Editing an antibody Fv against the bacterial RNA-binding protein KhpA

The starting design is a 225-residue antibody Fv that has no reliably modelled position on its target, KhpA. All structures and binding effects described here are computed, and none has been measured.

Target sequence: MKEFLEYVARSLVDKPEAVHIDVEDDEGEVTLTLMVDEADMGRVIGRDGRIANAIRSLLRVMAARSGQHVELEIEPND

Starting design: VH: EVQLVESGGGLVQPGGSLRLSCAASGFTLKYYRIHWVRQAPGKGLEWVAAIFPVAGSIYYADSVKGRFTISADTSKNTAYLQMNSLRAEDTAVYYCSRDLFSPTSGVWGQGTLVTVSS VL: DIQMTQSPSSLSASVGDRVTITCRASQDIYRKLAWYQQKPGKAPKLLIYSAKKLESGVPSRFSGSRSGTDFTLTISSLQPEDFATYYCQQLYSPYRTFGQGTKVEIK

Predicted complex (target, then binder):
């Protein structure tokens, strides 16, 4: 899940070197926090949240195959 | 420094209108979810509305839907709450606050008082 | 529609007491819960986010915990500046619902 999210995020942003992902796993409840440069927030969220929601849907399918639940959080660096 | 400053509160008669402003500084408002939260005198916090300008998302509490309109002018780094058909129960201090797609942030304005009374 | 049931509505305590406030969500919200402190005439101040994480500058006597849909704010040794009203808020849905609040008063 982390590697997939990192690949997608780095492909969408202007500053791929600023992409960082924090992973929290609480007994199969996984939270992925995607951190990007502030100016790249729009590129990862998309109009009407379409990009973030598409990524979230794919992550949920991946997590469900392992019996996990995943939440995607997105925030600017620093 | 990161700040939110509310303005536009005052005394208004029932059925009247007011427009509140939430001016942001120290960050680009467009990239954050901005909330209006109100607190009636001696009561708890009530979430009112949210806008996420970059996503184009807007949400309202059932108690204000159809009467209140949230908006943002990203060129002025300011969010607005247009309040129409005001009622006595809308009397409150109105705060704006910022959060993200992440769990929350600690940035709140000082509040602006709206009094709806004859 | 996520309801947050906070208890107690008020409590009285002395300086040095251990204080516990609870909040129950009407559905699973995972770790998407924040705790706020509010003093009269002031905006709410964030204490805890993601159920357990201490906001920067908040004293370590504050802590959060989670068991399923039950969330707890604990003040390990109450200080004079901790007499305030405390609120939980769910952040799982975009409709950022609050608990009704808990007033912590001096005994």
């Amino acid at each position: 899940m982390k590697e997939f999210l990192e690949y997608v995020a780095r492909s969408l942003v202007d500053k791929p070197e600023a992409v960082h992902i924090d992973v929290e796993d609480d007994e199969g409840e996984v939270t992925l926090t995607l951190m990007v440069d502030e100016a790249d927030m729009g590129r990862v969220i998309g109009r009407d949240g379409r990009i973030a929601n598409a990524i979230r849907s794919l992550l949920r399918v991946m997590a469900a195959r392992s019996g996990q639940h995943v939440e995607l959080e997105i925030e600017p660096n620093d | 420094e990161v700040q939110l400053v509310e303005s536009g509160g005052g005394l208004v008669q029932p059925g009247g209108s007011l427009r509140l402003s939430c001016a942001a500084s120290g960050f680009t408002l467009k990239y954050y979810r901005i909330h209006w939260v109100r607190q009636a005198p001696g009561k708890g916090l009530e979430w009112v509305a949210a806008i996420f300008p970059v996503a184009g998302s807007i949400y309202y509490a059932d108690s204000v839907k159809g009467r209140f309109t949230i908006s943002a002018d990203t060129s002025k780094n300011t969010a607005y709450l247009q309040m129409n058909s005001l009622r006595a129960e809308d009397t409150a201090v109105y705060y704006c606050s910022r959060d993200l797609f992440s769990p929350t942030s600690g940035v709140w304005g000082q509040g602006t008082l709206v009094t709806v009374s004859s | 529609d996520i309801q947050m049931t906070q208890s107690p509505s008020s409590l009285s305590a002395s300086v040095g007491d251990r204080v516990t406030i609870t909040c129950r969500a009407s559905q699973d919200i995972y770790r998407k819960l924040a705790w706020y402190q509010q003093k009269p005439g002031k905006a709410p101040k964030l204490l805890i986010y993601s159920a357990k994480k201490l906001e920067s500058g908040v004293p370590s006597r504050f802590s959060g915990s989670r068991s399923g849909t039950d969330f707890t704010l604990t003040i390990s040794s109450l200080q004079p500046e901790d007499f305030a009203t405390y609120y939980c808020q769910q952040l799982y849905s975009p409709y950022r619902t609050f608990g009704q609040g808990t007033k912590v008063e001096i005994k």

Binder residues carry H: for the heavy chain or L: for the light chain, and target residues have no prefix. Numbering is sequential along each chain. Each round is compared with the reference, the best design so far.

The first round makes L:K53A in CDR-L2, and predicted affinity decreases. Neither version settles on the target, so no contact explains the result. Losing a positive charge may be costly against so acidic a protein.

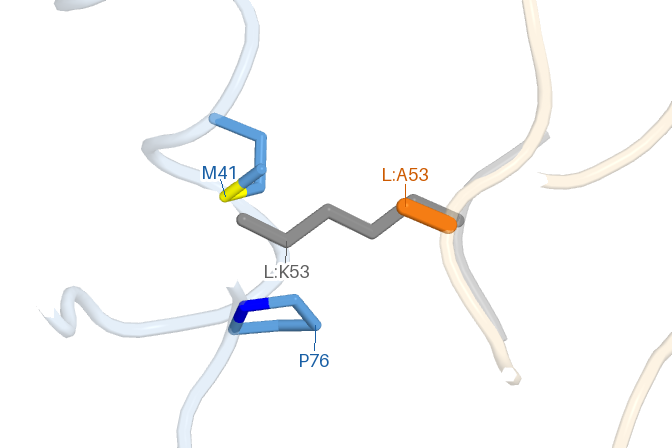
L:K53A near target M41 and P76, with the old binder laid onto the new pose, the old side chain gray, the new one orange and target residues blue. Only one of the repeated predictions is pictured each time, with dashes for its possible hydrogen bonds; some don't hold up in repeat predictions, and the text doesn't count them.

Next, L:K32W in CDR-L1 is predicted to bind worse. A flexible, charged side chain gives way to a bulky aromatic one. Placement remains uncertain, so the effects of charge and size cannot be separated.

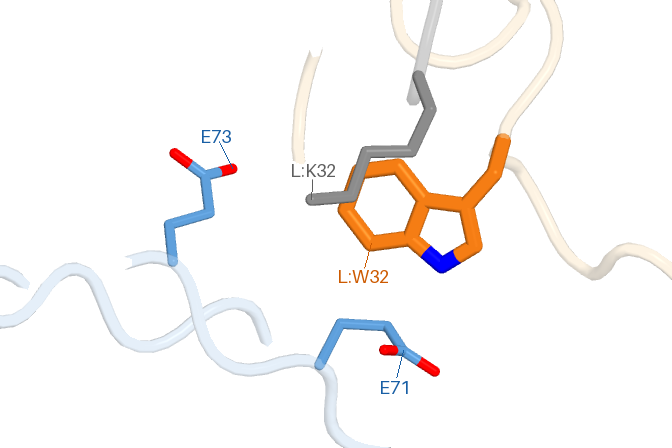
L:K32W with target E71 and E73.

In CDR-H2, H:V54Y is expected to reduce affinity. Tyrosine needs much more room than valine, but without a dependable pose, crowding is only a guess. The starting design remains the reference.

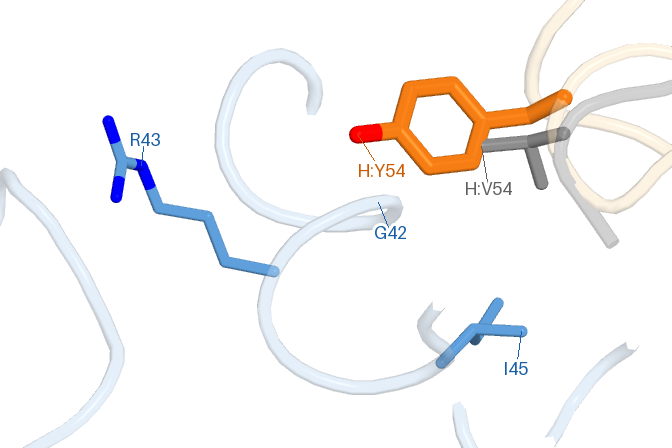
H:V54Y with target G42, R43 and I45.

With H:L100K in CDR-H3, predicted affinity increases. The Fv now takes a defined position, although the lysine itself makes no lasting contact with KhpA. The benefit is presumably indirect, through loop shape or a more favorable overall charge. This design becomes the reference.

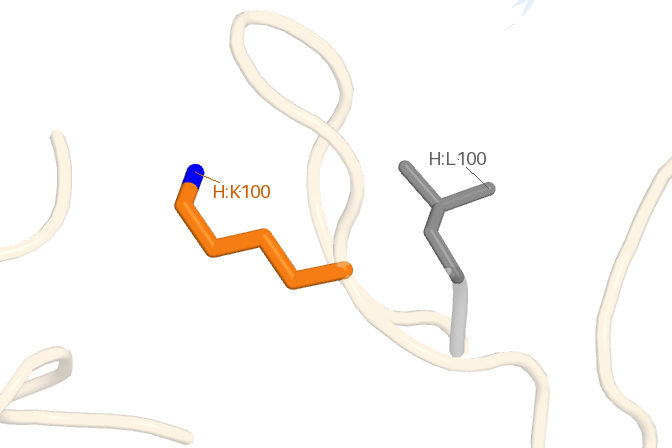
H:L100K, with the old binder laid onto the new pose and no target residue close enough to draw.

H:S102D, in the same loop, is predicted to bind far worse. In the reference, H:S102 has a backbone hydrogen bond with E75, whereas the variant cannot be placed reliably. Aspartate probably brings a repelling negative charge to this acidic strand.

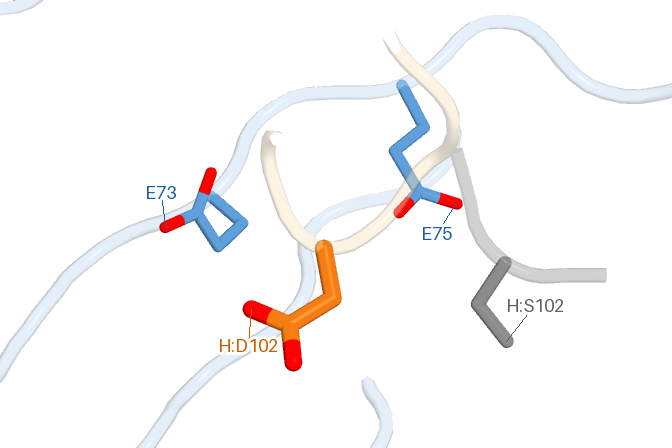
H:S102D with target E73 and E75, the variant laid onto the earlier design's pose.

After H:T28K in CDR-H1, predicted affinity is essentially unchanged. Threonine hydrogen-bonds to the helical residue E38, while lysine rests against it and forms a salt bridge. One polar interaction seems about as useful as the other, and threonine stays.

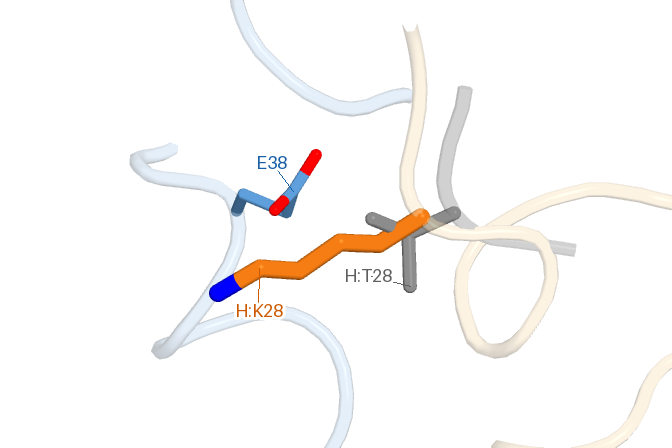
H:T28K with target E38.

Back in CDR-H2, H:V54S is predicted to bind much worse. Valine only grazes G42, I45 and G46, yet with serine the defined pose disappears. Since tyrosine also fared worse, a compact nonpolar side chain may suit this spot, although such light contact hardly explains so large a loss.

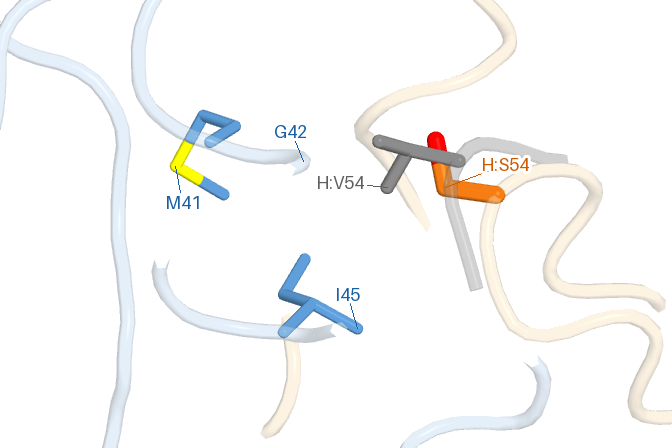
H:V54S with target M41, G42 and I45.

H:Y32R in CDR-H1 is expected to enhance affinity. Tyrosine lies against P76, and arginine keeps that contact while adding a salt bridge to E75. Its long stem and charged tip appear to suit a proline beside an acid. The edit is carried forward, despite the loss of the backbone hydrogen bond between H:S102 and E75.

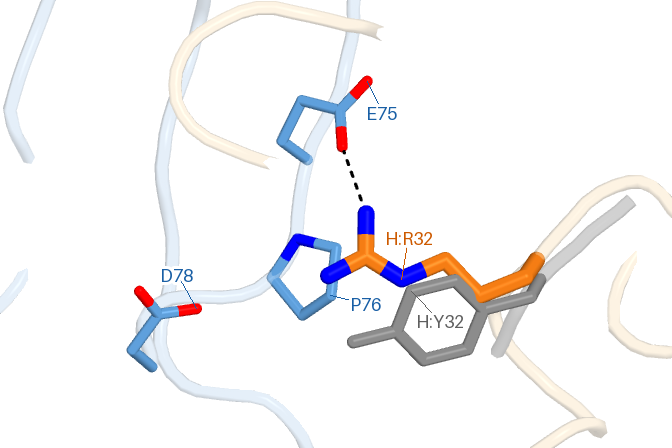
H:Y32R with target E75, P76 and D78.

For H:S105R in CDR-H3, predicted affinity stays about level. Neither side chain engages the target consistently. Elsewhere, H:R32 gains a salt bridge to D78 and L:Y92 stops resting on E71. Extra positive charge is apparently not enough in itself, and serine is retained.

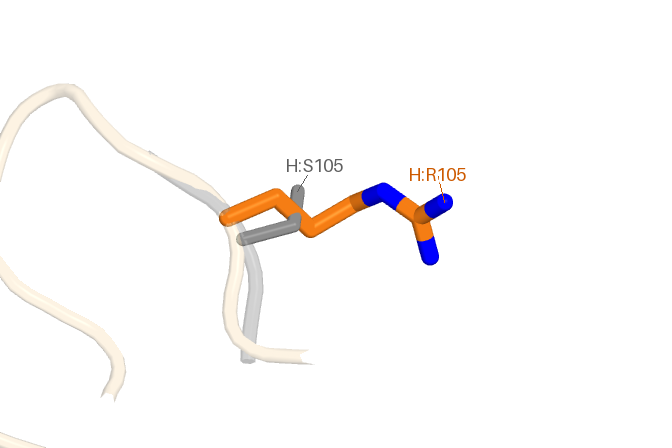
H:S105R, with no target residue close enough to draw.

Predicted affinity decreases with H:Y31H in CDR-H1. Both rings lie against E38 and M41, but the variant loses the contact between L:Y92 and E71. The smaller, more polar histidine may cover the helical patch less well, though the local contacts show no difference.

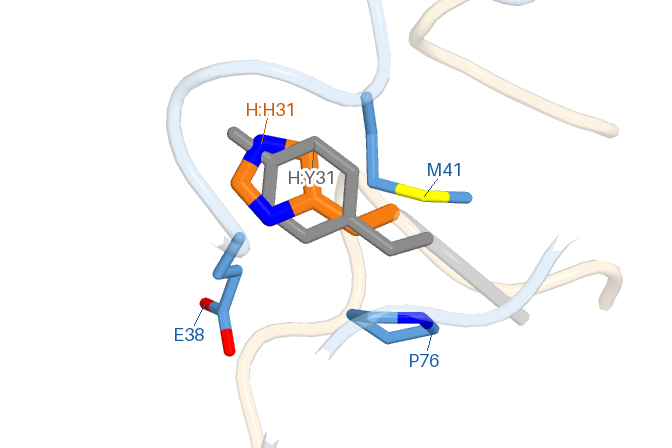
H:Y31H with target E38, M41 and P76.

At the neighboring position, H:R32S is expected to reduce affinity. Serine reaches neither E75 nor P76, and L:R31 loses its salt bridge to E29. H:S102 regains its backbone hydrogen bond with E75, which seems a poor substitute for the arginine's interactions.

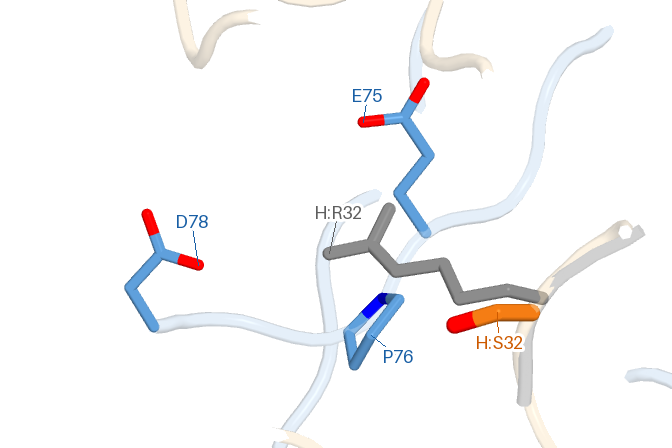
H:R32S with target E75, P76 and D78.

In CDR-H3, H:F101T is predicted to bind far better. Phenylalanine lies across E73 and E75, whereas threonine both nestles against E75 and hydrogen-bonds to it. H:P103 now settles onto T33, M35 and E75, while L:Y92 loses its packing against E71. A small hydroxyl side chain likely suits the carboxylate better than a nonpolar ring, and may let the loop approach the sheet. This becomes the reference.

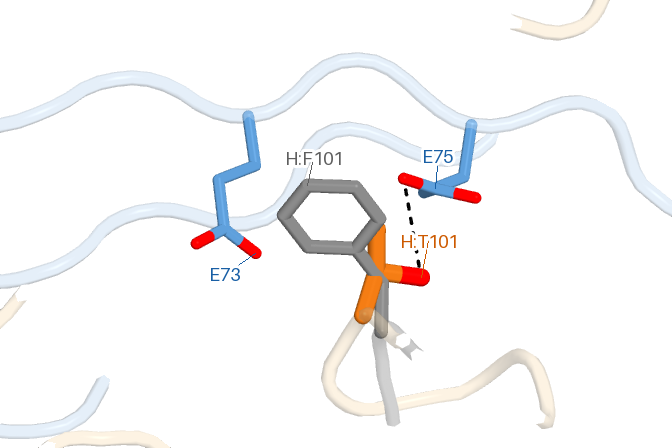
H:F101T with target E73 and E75.

On this background, H:Y31S is predicted to bind worse. Serine hydrogen-bonds to E38 and touches M41 and P76, and H:V54 comes against M41. However, H:T28 trades its hydrogen bond to E38 for simple packing, and L:R31 loses its salt bridge to D26. Together with the histidine result, this suggests that the helical patch favors tyrosine's broad ring.

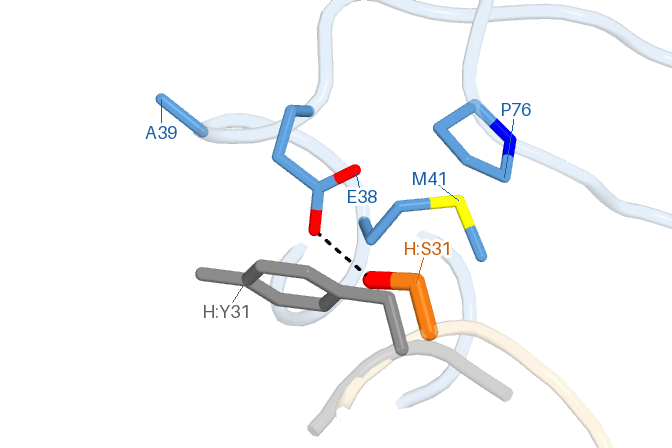
H:Y31S with target E38, A39, M41 and P76.

L:Y92F in CDR-L3 leaves predicted affinity much as it was. Either ring only brushes E71, so the hydroxyl appears to matter little. L:R31 loses its salt bridge to E24 without evident cost. The reference keeps tyrosine.

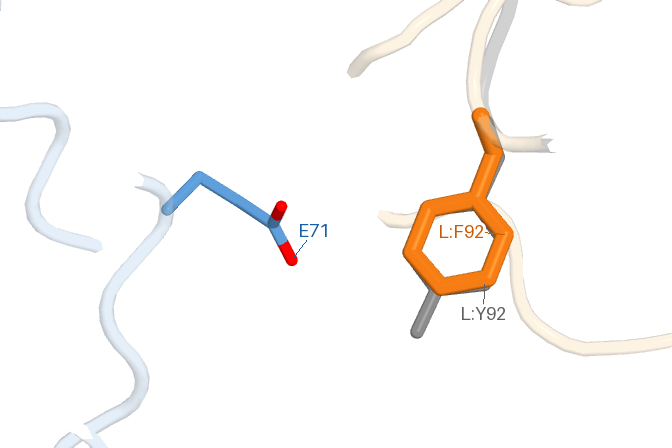
L:Y92F with target E71.

With the reversion H:R32Y, predicted affinity decreases sharply. In the current reference, arginine forms salt bridges with E75 and D78, and tyrosine preserves only the contact with P76. H:P103 also lifts away from T33 and M35, which suggests that the arginine helps seat CDR-H3 as well as pairing with the acids.

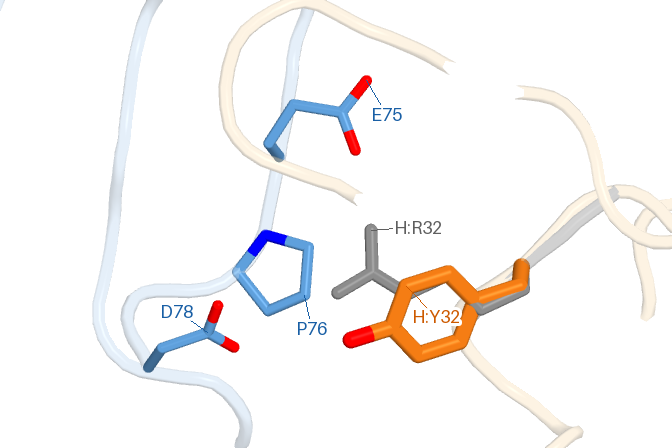
H:R32Y with target E75, P76 and D78.

The best design overall carries H:Y32R + H:L100K + H:F101T. It is predicted to bind far better than the start, and its interface is modelled with confidence.

Final design: VH: EVQLVESGGGLVQPGGSLRLSCAASGFTLKYRRIHWVRQAPGKGLEWVAAIFPVAGSIYYADSVKGRFTISADTSKNTAYLQMNSLRAEDTAVYYCSRDKTSPTSGVWGQGTLVTVSS VL: DIQMTQSPSSLSASVGDRVTITCRASQDIYRKLAWYQQKPGKAPKLLIYSAKKLESGVPSRFSGSRSGTDFTLTISSLQPEDFATYYCQQLYSPYRTFGQGTKVEIK

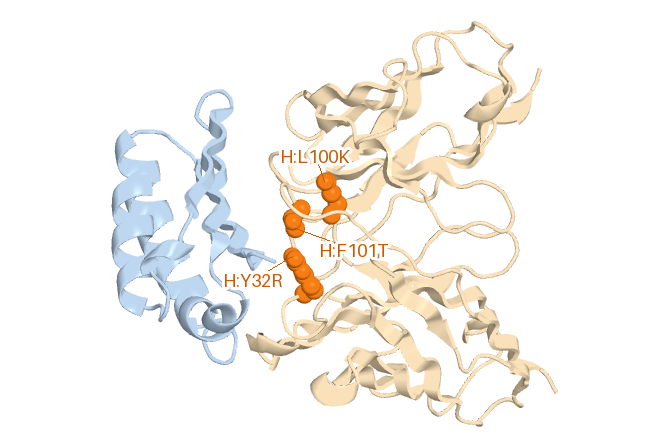
The final complex, with the target pale blue, the binder pale orange and the side chains that differ from the start as orange spheres.

The predictions favor a binder that meets KhpA's acidic sheet with well-placed positive charges and hydrogen-bond donors. E75 is central. It pairs with H:R32, which also reaches P76 and D78, and it hydrogen-bonds to H:T101 and H:T104, while H:P103 rests on T33 and M35. The preferred side chains are a long cation at H:32, small polar threonine at H:101 and, without direct contact, lysine over leucine at H:100.

The light chain covers the other acids in the model. L:R31 pairs with E24, D26 and E29, supported by L:K53 at E24, L:K52 at D26 and framework L:R66 at E29. L:K32 lies against E71 and pairs with E73, which may explain why replacing either L:K32 or L:K53 lowered predicted affinity. On the helical side, the predictions favor tyrosine at H:31 against E38 and M41, a polar partner for E38 at H:28, and valine at H:54. Nearby, H:F52 rests on I45 and H:A55 shares a backbone hydrogen bond with D48. H:R33 sits close to the like-charged R56, a possible liability that remains untested.

The predictions argue against an acid at H:102, removing the positive charge at H:32, L:32 or L:53, shrinking H:Y31, and putting tyrosine or serine at H:54. Extra positive charge at H:28 or H:105 brings no expected gain, so where a charge sits appears to matter more than how much is added.